# Shaping a minibinder for a GrpB family protein

The site on this GrpB family protein from Alphaproteobacteria mixes three kinds of chemistry. Methionines and leucines offer greasy surface, arginines and lysines sit among acidic residues, and glycine-containing loops expose backbone groups that can form hydrogen bonds. A binder has to cover the nonpolar patches without stranding a charge or burying a polar group that has no partner.

Target sequence: MDTRYGRGMPLTSSITDYDKNWPRHYEAEAKRLRPIFGDAFVEIHHVGSTAVEGLAAKPEIDMLVVVSELGLLHHWQGELLRLKYNRGGDLMNGHHFFKRDRGRIRTHKLHVCVLGHTQISRMLGIREHLRANSSDRRAYAELKLRLERDNKGGIAEYLGAKAPFLDELYLKFQTKG

The starting binder has 63 residues, arranged as three helices and a short tail: MVEEYRKRMKEAAYLLNAPQKFYELIKQLWSKADNTTDPELRKAIEDLIKLMEIKMEEYFSWF

Folding the sequences together gives this model.
């Protein structure tokens, strides 16, 4: 992506219209990933904007694997590397990130969370809210497109500026029960 | 110097508005880089900003 007018690291891909093949891409990848976690596997989910039908999004498939324990994390890291997933930085205890690229384009992001981690409810809750609320779904798409179009501070500006909207979506999900 | 900003980055990740706090820190670092006359310090600051941007993408781009 060529960003000629901004400062900072550019966005990792461009927002596109919803692609009805995204769920199929998720399902194919989930089948490859699930066996890696063995007896620790609890569940795997399609998360992020590509998991919400009709939502314009970067075409990067986000997945959440919930595991019962993390004792084999280093073993999983080796197996994930064979599937082209590189481990990213850890943000929180019990939440680990892996990424897959094709060349310079981000194609998949894998979140591994231990059972009970607060990020599990956040990722799933925002997904469920956007699936159920077309008004917020459209508002979020419009926000992301505007932030991308008007971007001057690179990916950090984009992520920082959209975060309050996501926090509000999660709060709405939590207050509905 | 660089280690202090890495510590601030980890602390910010646990806050409700962590991506906003990361961007606020990056803006402070851009200002420091713009105002220093020491080219080695400027480069170190710029390298730290790039690391922070990579971590933001990894941590916060899941929606």
């Amino acid at each position: 992506m060529d960003t000629r007018y901004g400062r900072g690291m550019p966005l990792t891909s461009s927002i596109t219209d919803y692609d009805k093949n995204w769920p199929r891409h998720y399902e194919a990848e989930a089948k490859r990933l699930r066996p890696i976690f063995g007896d620790a596997f609890v569940e795997i989910h399609h998360v992020g904007s590509t998991a919400v039908e009709g939502l314009a999004a970067k075409p990067e498939i986000d997945m959440l694997v919930v595991v019962s324990e993390l004792g084999l994390l280093h073993h999983w890291q080796g197996e994930l590397l064979r599937l082209k997933y590189n481990r990213g930085g850890d943000l929180m205890n019990g939440h680990h990130f892996f990424k897959r690229d094709r060349g310079r384009i981000r194609t998949h992001k894998l979140h591994v969370c231990v059972l009970g981690h607060t990020q599990i409810s956040r990722m799933l809750g925002i997904r469920e809210h956007l699936r159920a609320n077309s008004s917020d779904r459209r508002a979020y798409a419009e926000l992301k497109l505007r932030l991308e179009r008007d971007n001057k501070g690179g990916i950090a500006e984009y992520l920082g500026a959209k975060a309050p909207f996501l926090d509000e979506l999660y709060l709405k999900f939590q207050t509905k029960g | 110097m660089v280690e202090e900003y890495r510590k601030r980055m980890k602390e910010a990740a646990y806050l409700l508005n962590a991506p906003q706090k990361f961007y606020e820190l990056i803006k402070q670092l851009w200002s420091k880089a713009d105002n220093t006359t020491d080219p080695e310090l400027r480069k170190a600051i710029e390298d730290l900003i790039k690391l922070m941007e990579i971590k933001m993408e990894e941590y916060f781009s899941w929606f």

All structures and binding effects described here are computed, with none measured. Each candidate is made from the reference, the best design so far, and compared with it. Mutations always refer to the binder.

## Ile54→Val + Tyr59→Phe

In helix 3, Ile54 rests on target Met9, while Tyr59 lies along target Gly89, Asp90 and Leu91 and hydrogen-bonds to the Asp90 backbone. Predicted binding is essentially unchanged, and the starting design remains the reference. Val54 only grazes target Met9 and Lys99, and Phe59 retains Leu91. The deleted methyl and hydroxyl groups appear to contribute little here.

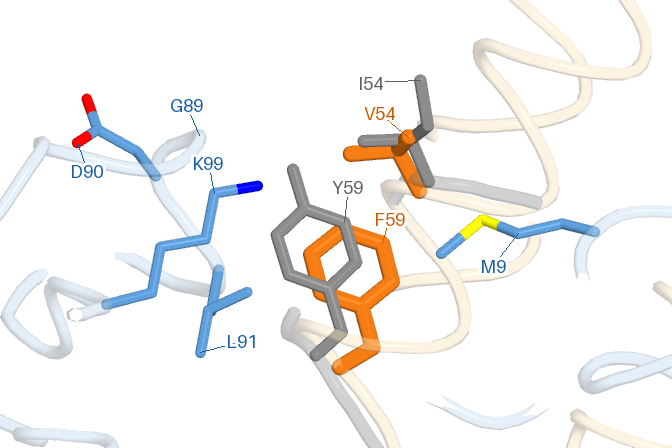
Ile54→Val + Tyr59→Phe, with old side chains in gray, new ones in orange and target residues, including Met9, Asp90 and Leu91, in blue. Only one of the repeated predictions is pictured each time, with dashes for its possible hydrogen bonds; only those that persist from model to model count as bonds in the text.

## Glu57→Tyr + Phe60→Ser

Glu57 in helix 3 touches target Thr12 and Ile155 and forms a salt bridge with Arg106, though it lies near the target's like-charged Glu60. The tail's Phe60 contacts target Leu91. The modelled interface deteriorates sharply. Tyr57 keeps Ile155 and hydrogen-bonds to Glu60, while Ser60 meets target Leu159. The new bond probably cannot repay the loss of both an ion pair and aromatic packing.

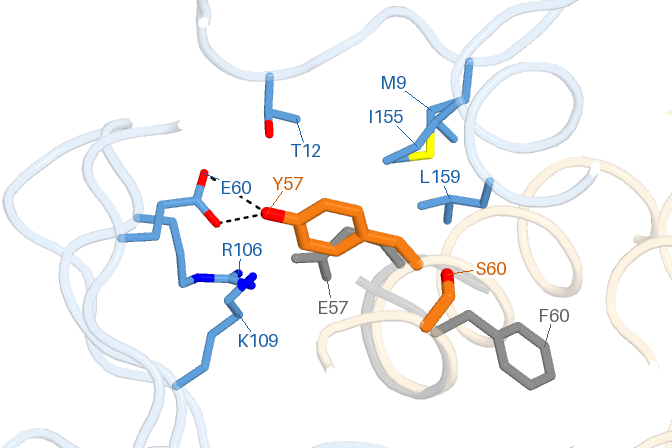
Glu57→Tyr + Phe60→Ser, shown with target Glu60, Arg106, Ile155 and Leu159.

## Glu57→Ile + Glu58→Lys

These neighboring glutamates pair with target Arg106 and Lys99, respectively. Glu58 also contacts target Gly88 and Phe97 and hydrogen-bonds to the Gly89 backbone. Replacing both is predicted to weaken binding. Ile57 still touches Ile155, and Lys58 lies against Gly88, Gly89 and Phe97, but the salt bridges disappear. This basic patch likely prefers acidic partners.

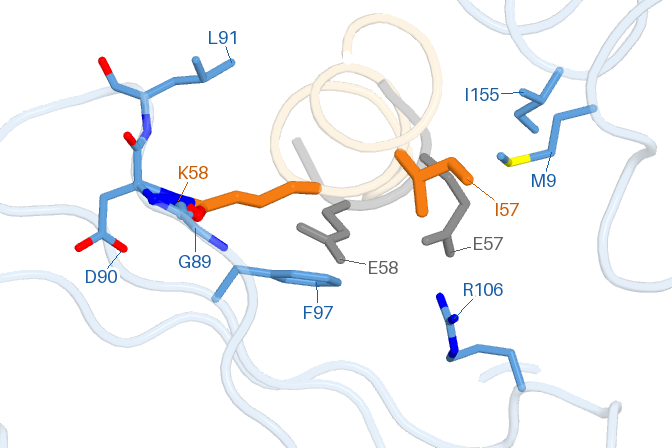
Glu57→Ile + Glu58→Lys near target Phe97, Arg106 and Ile155.

## Ala13→Ile + Met56→Arg

Ala13 in helix 1 touches target Leu91, and Met56 in helix 3 sits against target Ala156 and Leu159. This candidate is far inferior by the score. It has no reliable placement on the target, so its contacts are unknown. Forcing a charge onto a nonpolar patch is one plausible cause, and crowding at position 13 is another.

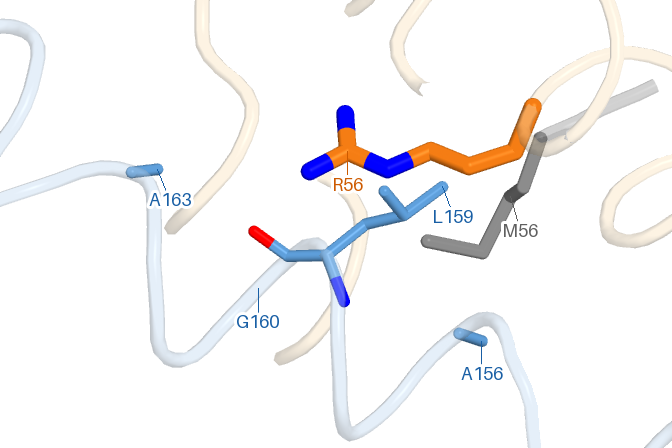
Met56→Arg, drawn with target Ala156 and Leu159.

## Glu53→Phe + Tyr59→Lys

From helix 3, Glu53 contacts target Gly8 and Met9 and hydrogen-bonds to the Met9 backbone. Tyr59 covers the target loop around Asp90. The pair is predicted to destabilize the complex severely, and the binding geometry becomes uncertain. Phenylalanine cannot reproduce the glutamate's hydrogen bond, and lysine lacks a flat packing face, so either could be responsible.

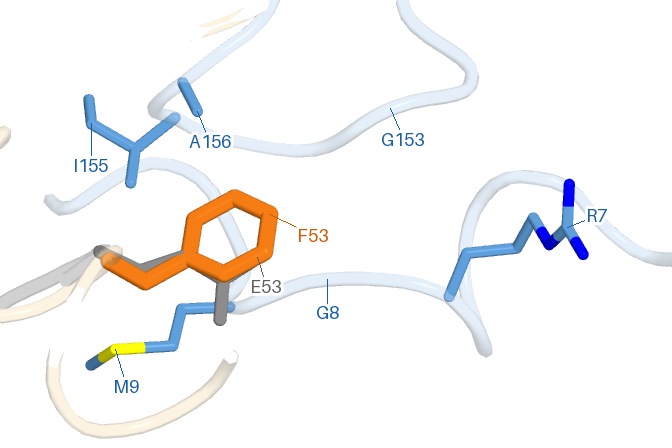
Glu53→Phe alongside target Gly8 and Met9.

## Asp34→Pro + Glu53→Asp

Asp34 in helix 2 forms a salt bridge with target Arg7, near where Glu53 meets the target's Met9 backbone. Predicted binding weakens greatly, with no dependable model of the complex. Proline removes the charge and may distort the helix, while aspartate may be too short to stand in for Glu53.

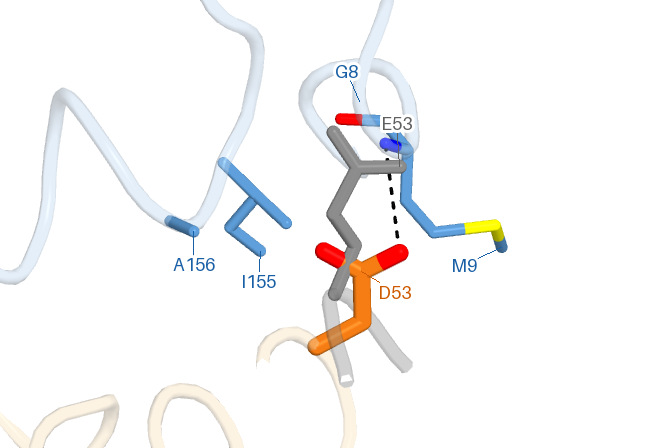
Glu53→Asp with target Gly8, Met9, Ile155 and Ala156.

## Ala13→Met + Met56→Phe

Both original residues make nonpolar contacts, Ala13 with target Leu91 and Met56 with target Ala156 and Leu159. With the larger side chains, the modelled interface deteriorates. Met13 scarcely reaches Leu91, although Phe56 keeps the methionine's partners. Binder Tyr59 also trades target Gly89 for Met92. Shape may matter as well as hydrophobicity, but the contacts reveal no clear cause.

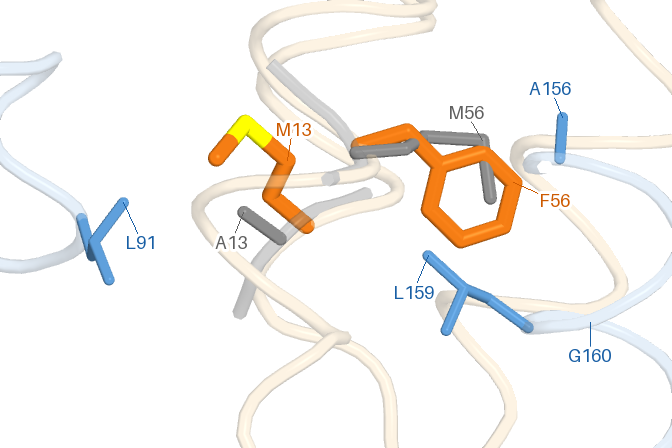
Ala13→Met + Met56→Phe beside target Leu91, Ala156 and Leu159.

## Met56→Arg + Phe63→Tyr

Met56 leans on target Ala156 and Leu159. The terminal Phe63 nestles among target Gly48, Ser49, Ile126, Arg127, Leu130 and Leu166, with its backbone hydrogen-bonded to Ser49, Tyr140 and Lys162. By the score, the result is markedly inferior, and no trustworthy arrangement emerges. Arg56 again falls under suspicion, though burying a tyrosine hydroxyl could also be costly.

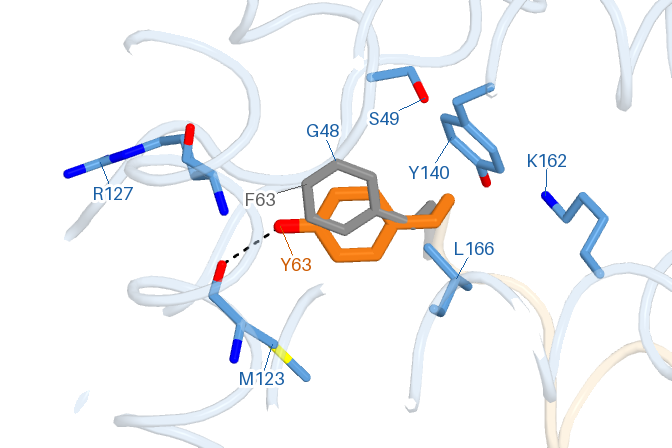
Phe63→Tyr among target Ser49, Arg127, Tyr140 and Leu166.

## Trp30→Glu + Met56→His

Trp30 in helix 2 lies against target Arg7 and Gly153, and Met56 covers target Ala156 and Leu159. These mutations are predicted to destabilize the complex substantially. The binder's position is too uncertain to assign contacts, but both replacements are more polar and probably harder to remove from water.

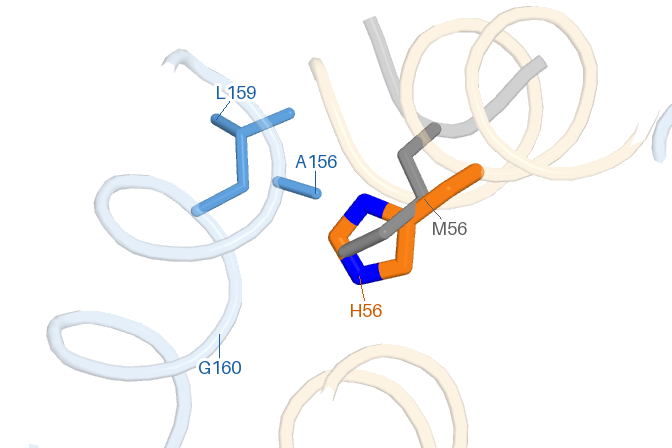
Met56→His with target Ala156, Leu159 and Gly160.

## Trp30→Lys + Phe60→Ile

The ring of Trp30 meets target Arg7 and Gly153, and that of Phe60 meets target Leu91. Without them, the modelled interface deteriorates greatly. Lys30 merely brushes target Arg7, Gly8 and Gly153, and Ile60 contacts target Leu159 instead of Leu91. Lost ring packing and a positive charge beside Arg7 are both likely penalties.

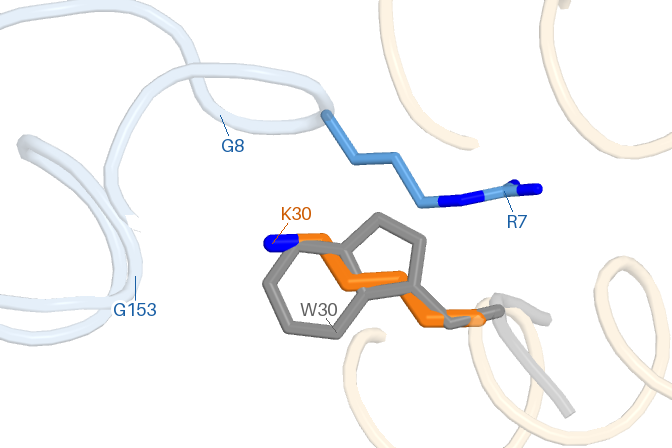
Trp30→Lys next to target Arg7, Gly8 and Gly153.

## Glu58→Ala + Tyr59→Arg

Glu58 pairs with target Lys99, and both it and Tyr59 hydrogen-bond to the target backbone, at Gly89 and Asp90 respectively. This combination is predicted to weaken binding. Ala58 touches target Gly89 and Phe97, and Arg59 touches Leu91, but neither keeps its hydrogen bond. Binder Glu57 takes over the Lys99 salt bridge, apparently without making up the difference.

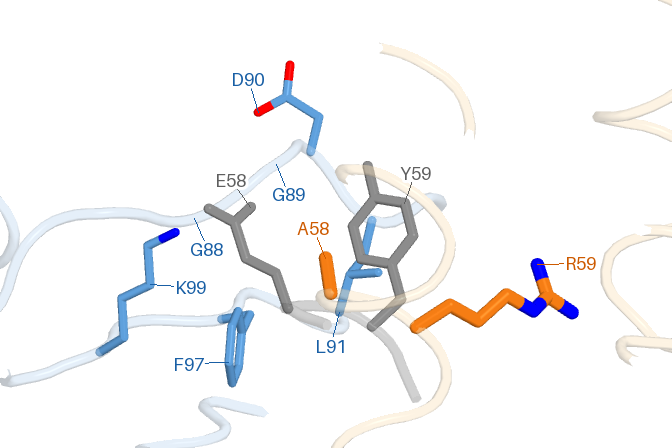
Glu58→Ala + Tyr59→Arg with target Gly89, Leu91, Phe97 and Lys99.

## Leu16→Arg + Phe63→Leu

Leu16, in the loop after helix 1, contacts target Asp167, while Phe63 occupies the pocket lined by target Ile126 and Leu166. Together the mutations are predicted to strengthen binding greatly, and this candidate becomes the reference.

Arg16 makes only marginal contact with Asp167. Leu63 fits against target Gly48, Ile126, Tyr140 and Leu166, keeping backbone hydrogen bonds to Tyr140 and Lys162. Elsewhere, binder Tyr14 and Lys55 gain hydrogen bonds to the target backbone at Asn93 and Gly89, and binder Phe22 reaches target Leu91. The benefit may come from a subtle reseating of the binder or from longer-range attraction to Asp167, and neither mutation can be credited alone.

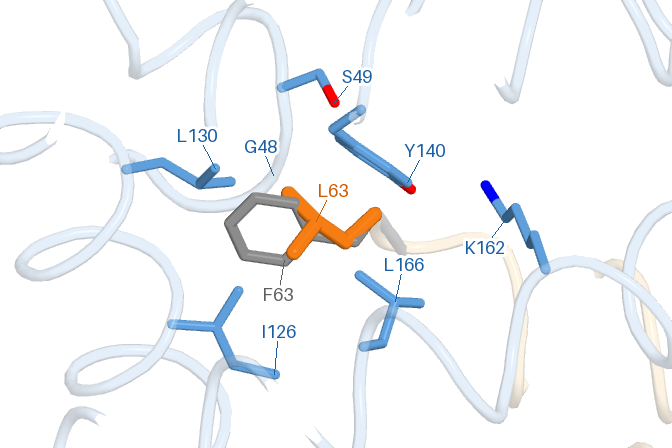
Phe63→Leu among target Gly48, Ile126, Tyr140 and Leu166.

## Trp30→Gln + Trp62→Lys

In the new reference, Trp30 still covers target Arg7 and Gly153, and the tail's Trp62 contacts target Asp62, His111, Arg122, Met123 and Ile126. A large destabilization of the complex is predicted. Gln30 touches Arg7 and hydrogen-bonds to target Arg4, while Lys62 keeps His111 and Met123 and hydrogen-bonds to target Gln119. The cost may lie in losing the ring at position 30, or in bringing a positive charge near Arg122.

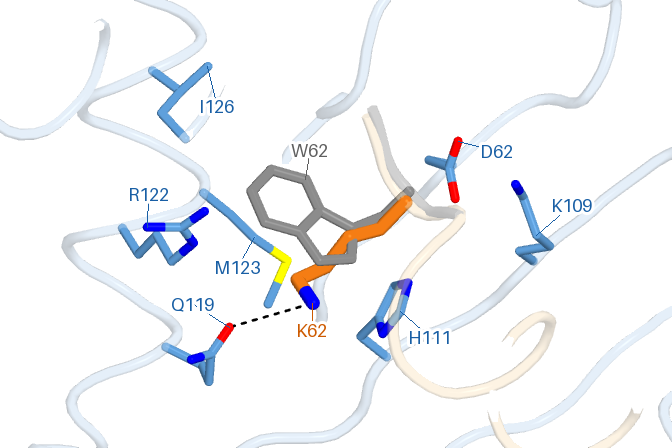
Trp62→Lys facing target His111, Gln119, Arg122 and Met123.

## Lys10→Tyr + Trp62→Ala

Lys10 in helix 1 has no consistent partner on the target, whereas Trp62 spreads across the target surface around His111 and Met123. The modelled interface improves, and both mutations are carried into the next reference.

Tyr10 now touches target Leu91, as does binder Phe60. Ala62 retains His111, and its backbone hydrogen-bonds to that of target Gly48. Binder Glu57 gains a salt bridge with target Lys109, although the tail loses backbone bonds to Lys109 and Lys162. Better coverage of Leu91 and a repositioned tail plausibly outweigh the missing tryptophan.

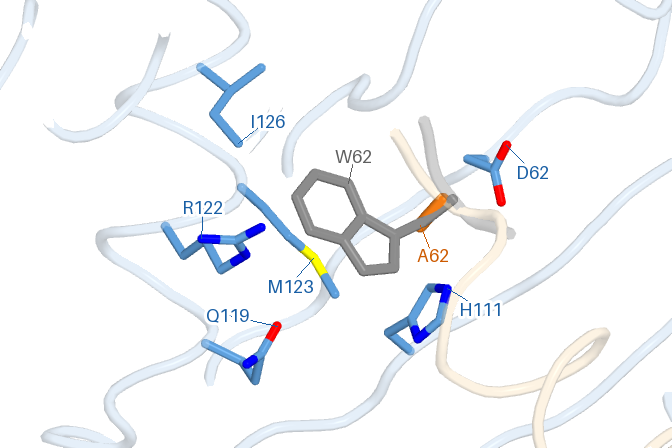
Trp62→Ala facing target His111, Arg122, Met123 and Ile126.

## Glu58→Leu + Phe60→Leu

Here Glu58 touches target Phe97 and pairs with Lys99, and Phe60 rests on target Leu91. The two leucines are predicted to weaken binding sharply. Leu58 contacts target Leu91, His95 and Phe97, while Leu60 lies against target Ile155 and Leu159 and bonds to Lys109 through its backbone. Binder Glu57 picks up Lys99, but Tyr10 loses Leu91 and Ala13 loses target Met92. The new packing seems to come at the expense of the binder's hold on that loop.

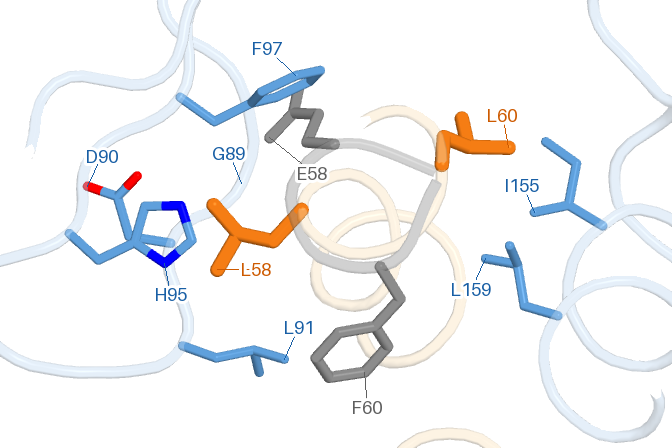
Glu58→Leu + Phe60→Leu with target Leu91, Phe97, Ile155 and Leu159.

## Trp30→Phe + Leu63→Phe

Trp30 contacts target Arg7 and Gly153, and Leu63 sits against target Met123, Ile126 and Leu166. The candidate is about level by the score, so the reference stands. Phe30 keeps Arg7, suggesting that a smaller ring can serve. Phe63 extends its packing to target Gly48, Arg127, Leu130 and Tyr140, while binder Tyr59 loses target Met92 and His96. The mutations may each be neutral, or their effects may cancel.

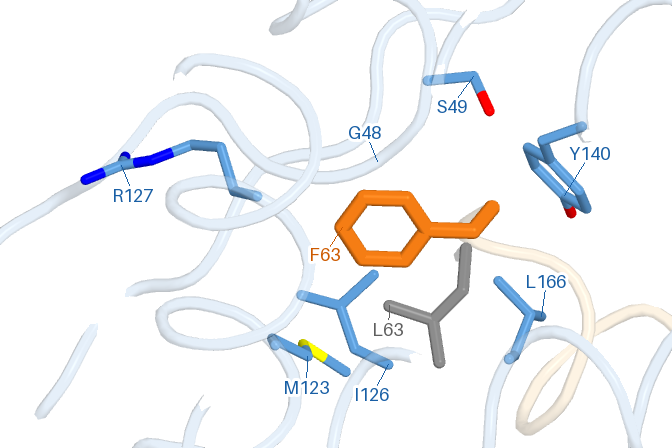
Leu63→Phe among target Met123, Ile126, Arg127 and Leu166.

## Lys10→Tyr + Leu16→Arg + Trp62→Ala + Phe63→Leu

The best design overall carries these four mutations and is predicted to bind far more strongly than the starting binder.

Final sequence: MVEEYRKRMYEAAYLRNAPQKFYELIKQLWSKADNTTDPELRKAIEDLIKLMEIKMEEYFSAL

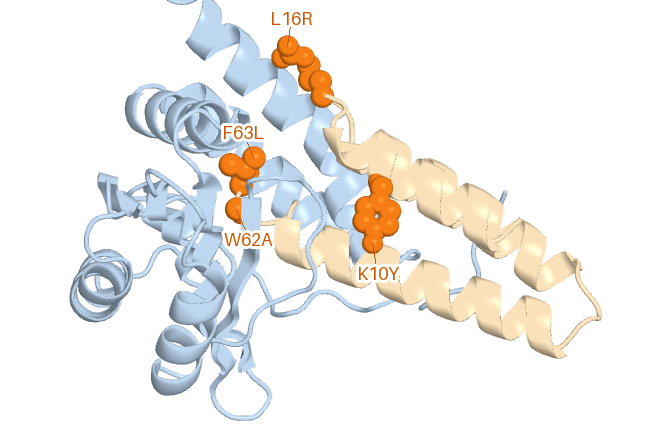
The whole final complex, with the target in pale blue, the binder in pale orange and side chains that differ from the start as orange spheres.

## What this target wants from a binder

The predictions favor acidic residues along helix 3: Glu53 for the target's Met9 backbone, Glu57 for its Arg106 and Lys109, and Glu58 for its Lys99. Among them, position 56 appears to need a flexible nonpolar side chain such as methionine against target Ala156 and Leu159. On helix 2, an aromatic ring at 30 and aspartate at 34 complement target Arg7.

Around target Leu91 and Met92, the favored arrangement is an aromatic cluster at binder positions 10, 14, 22, 59 and 60, with a small alanine at 13. The tail contributes backbone hydrogen bonds to target Gly48, Ser49 and Tyr140. Alanine suffices at 62, and either leucine or phenylalanine can fill the pocket at 63. Arginine at 16 belongs to the best design, though it has no firm contact.

Because the mutations come in pairs, lessons about single positions remain inferences. With that caution, the predictions argue against removing the helix 3 glutamates, placing proline in helix 2, giving up the ring at 60, enlarging position 13, or putting charged or strongly polar side chains at 30, 56 or 59.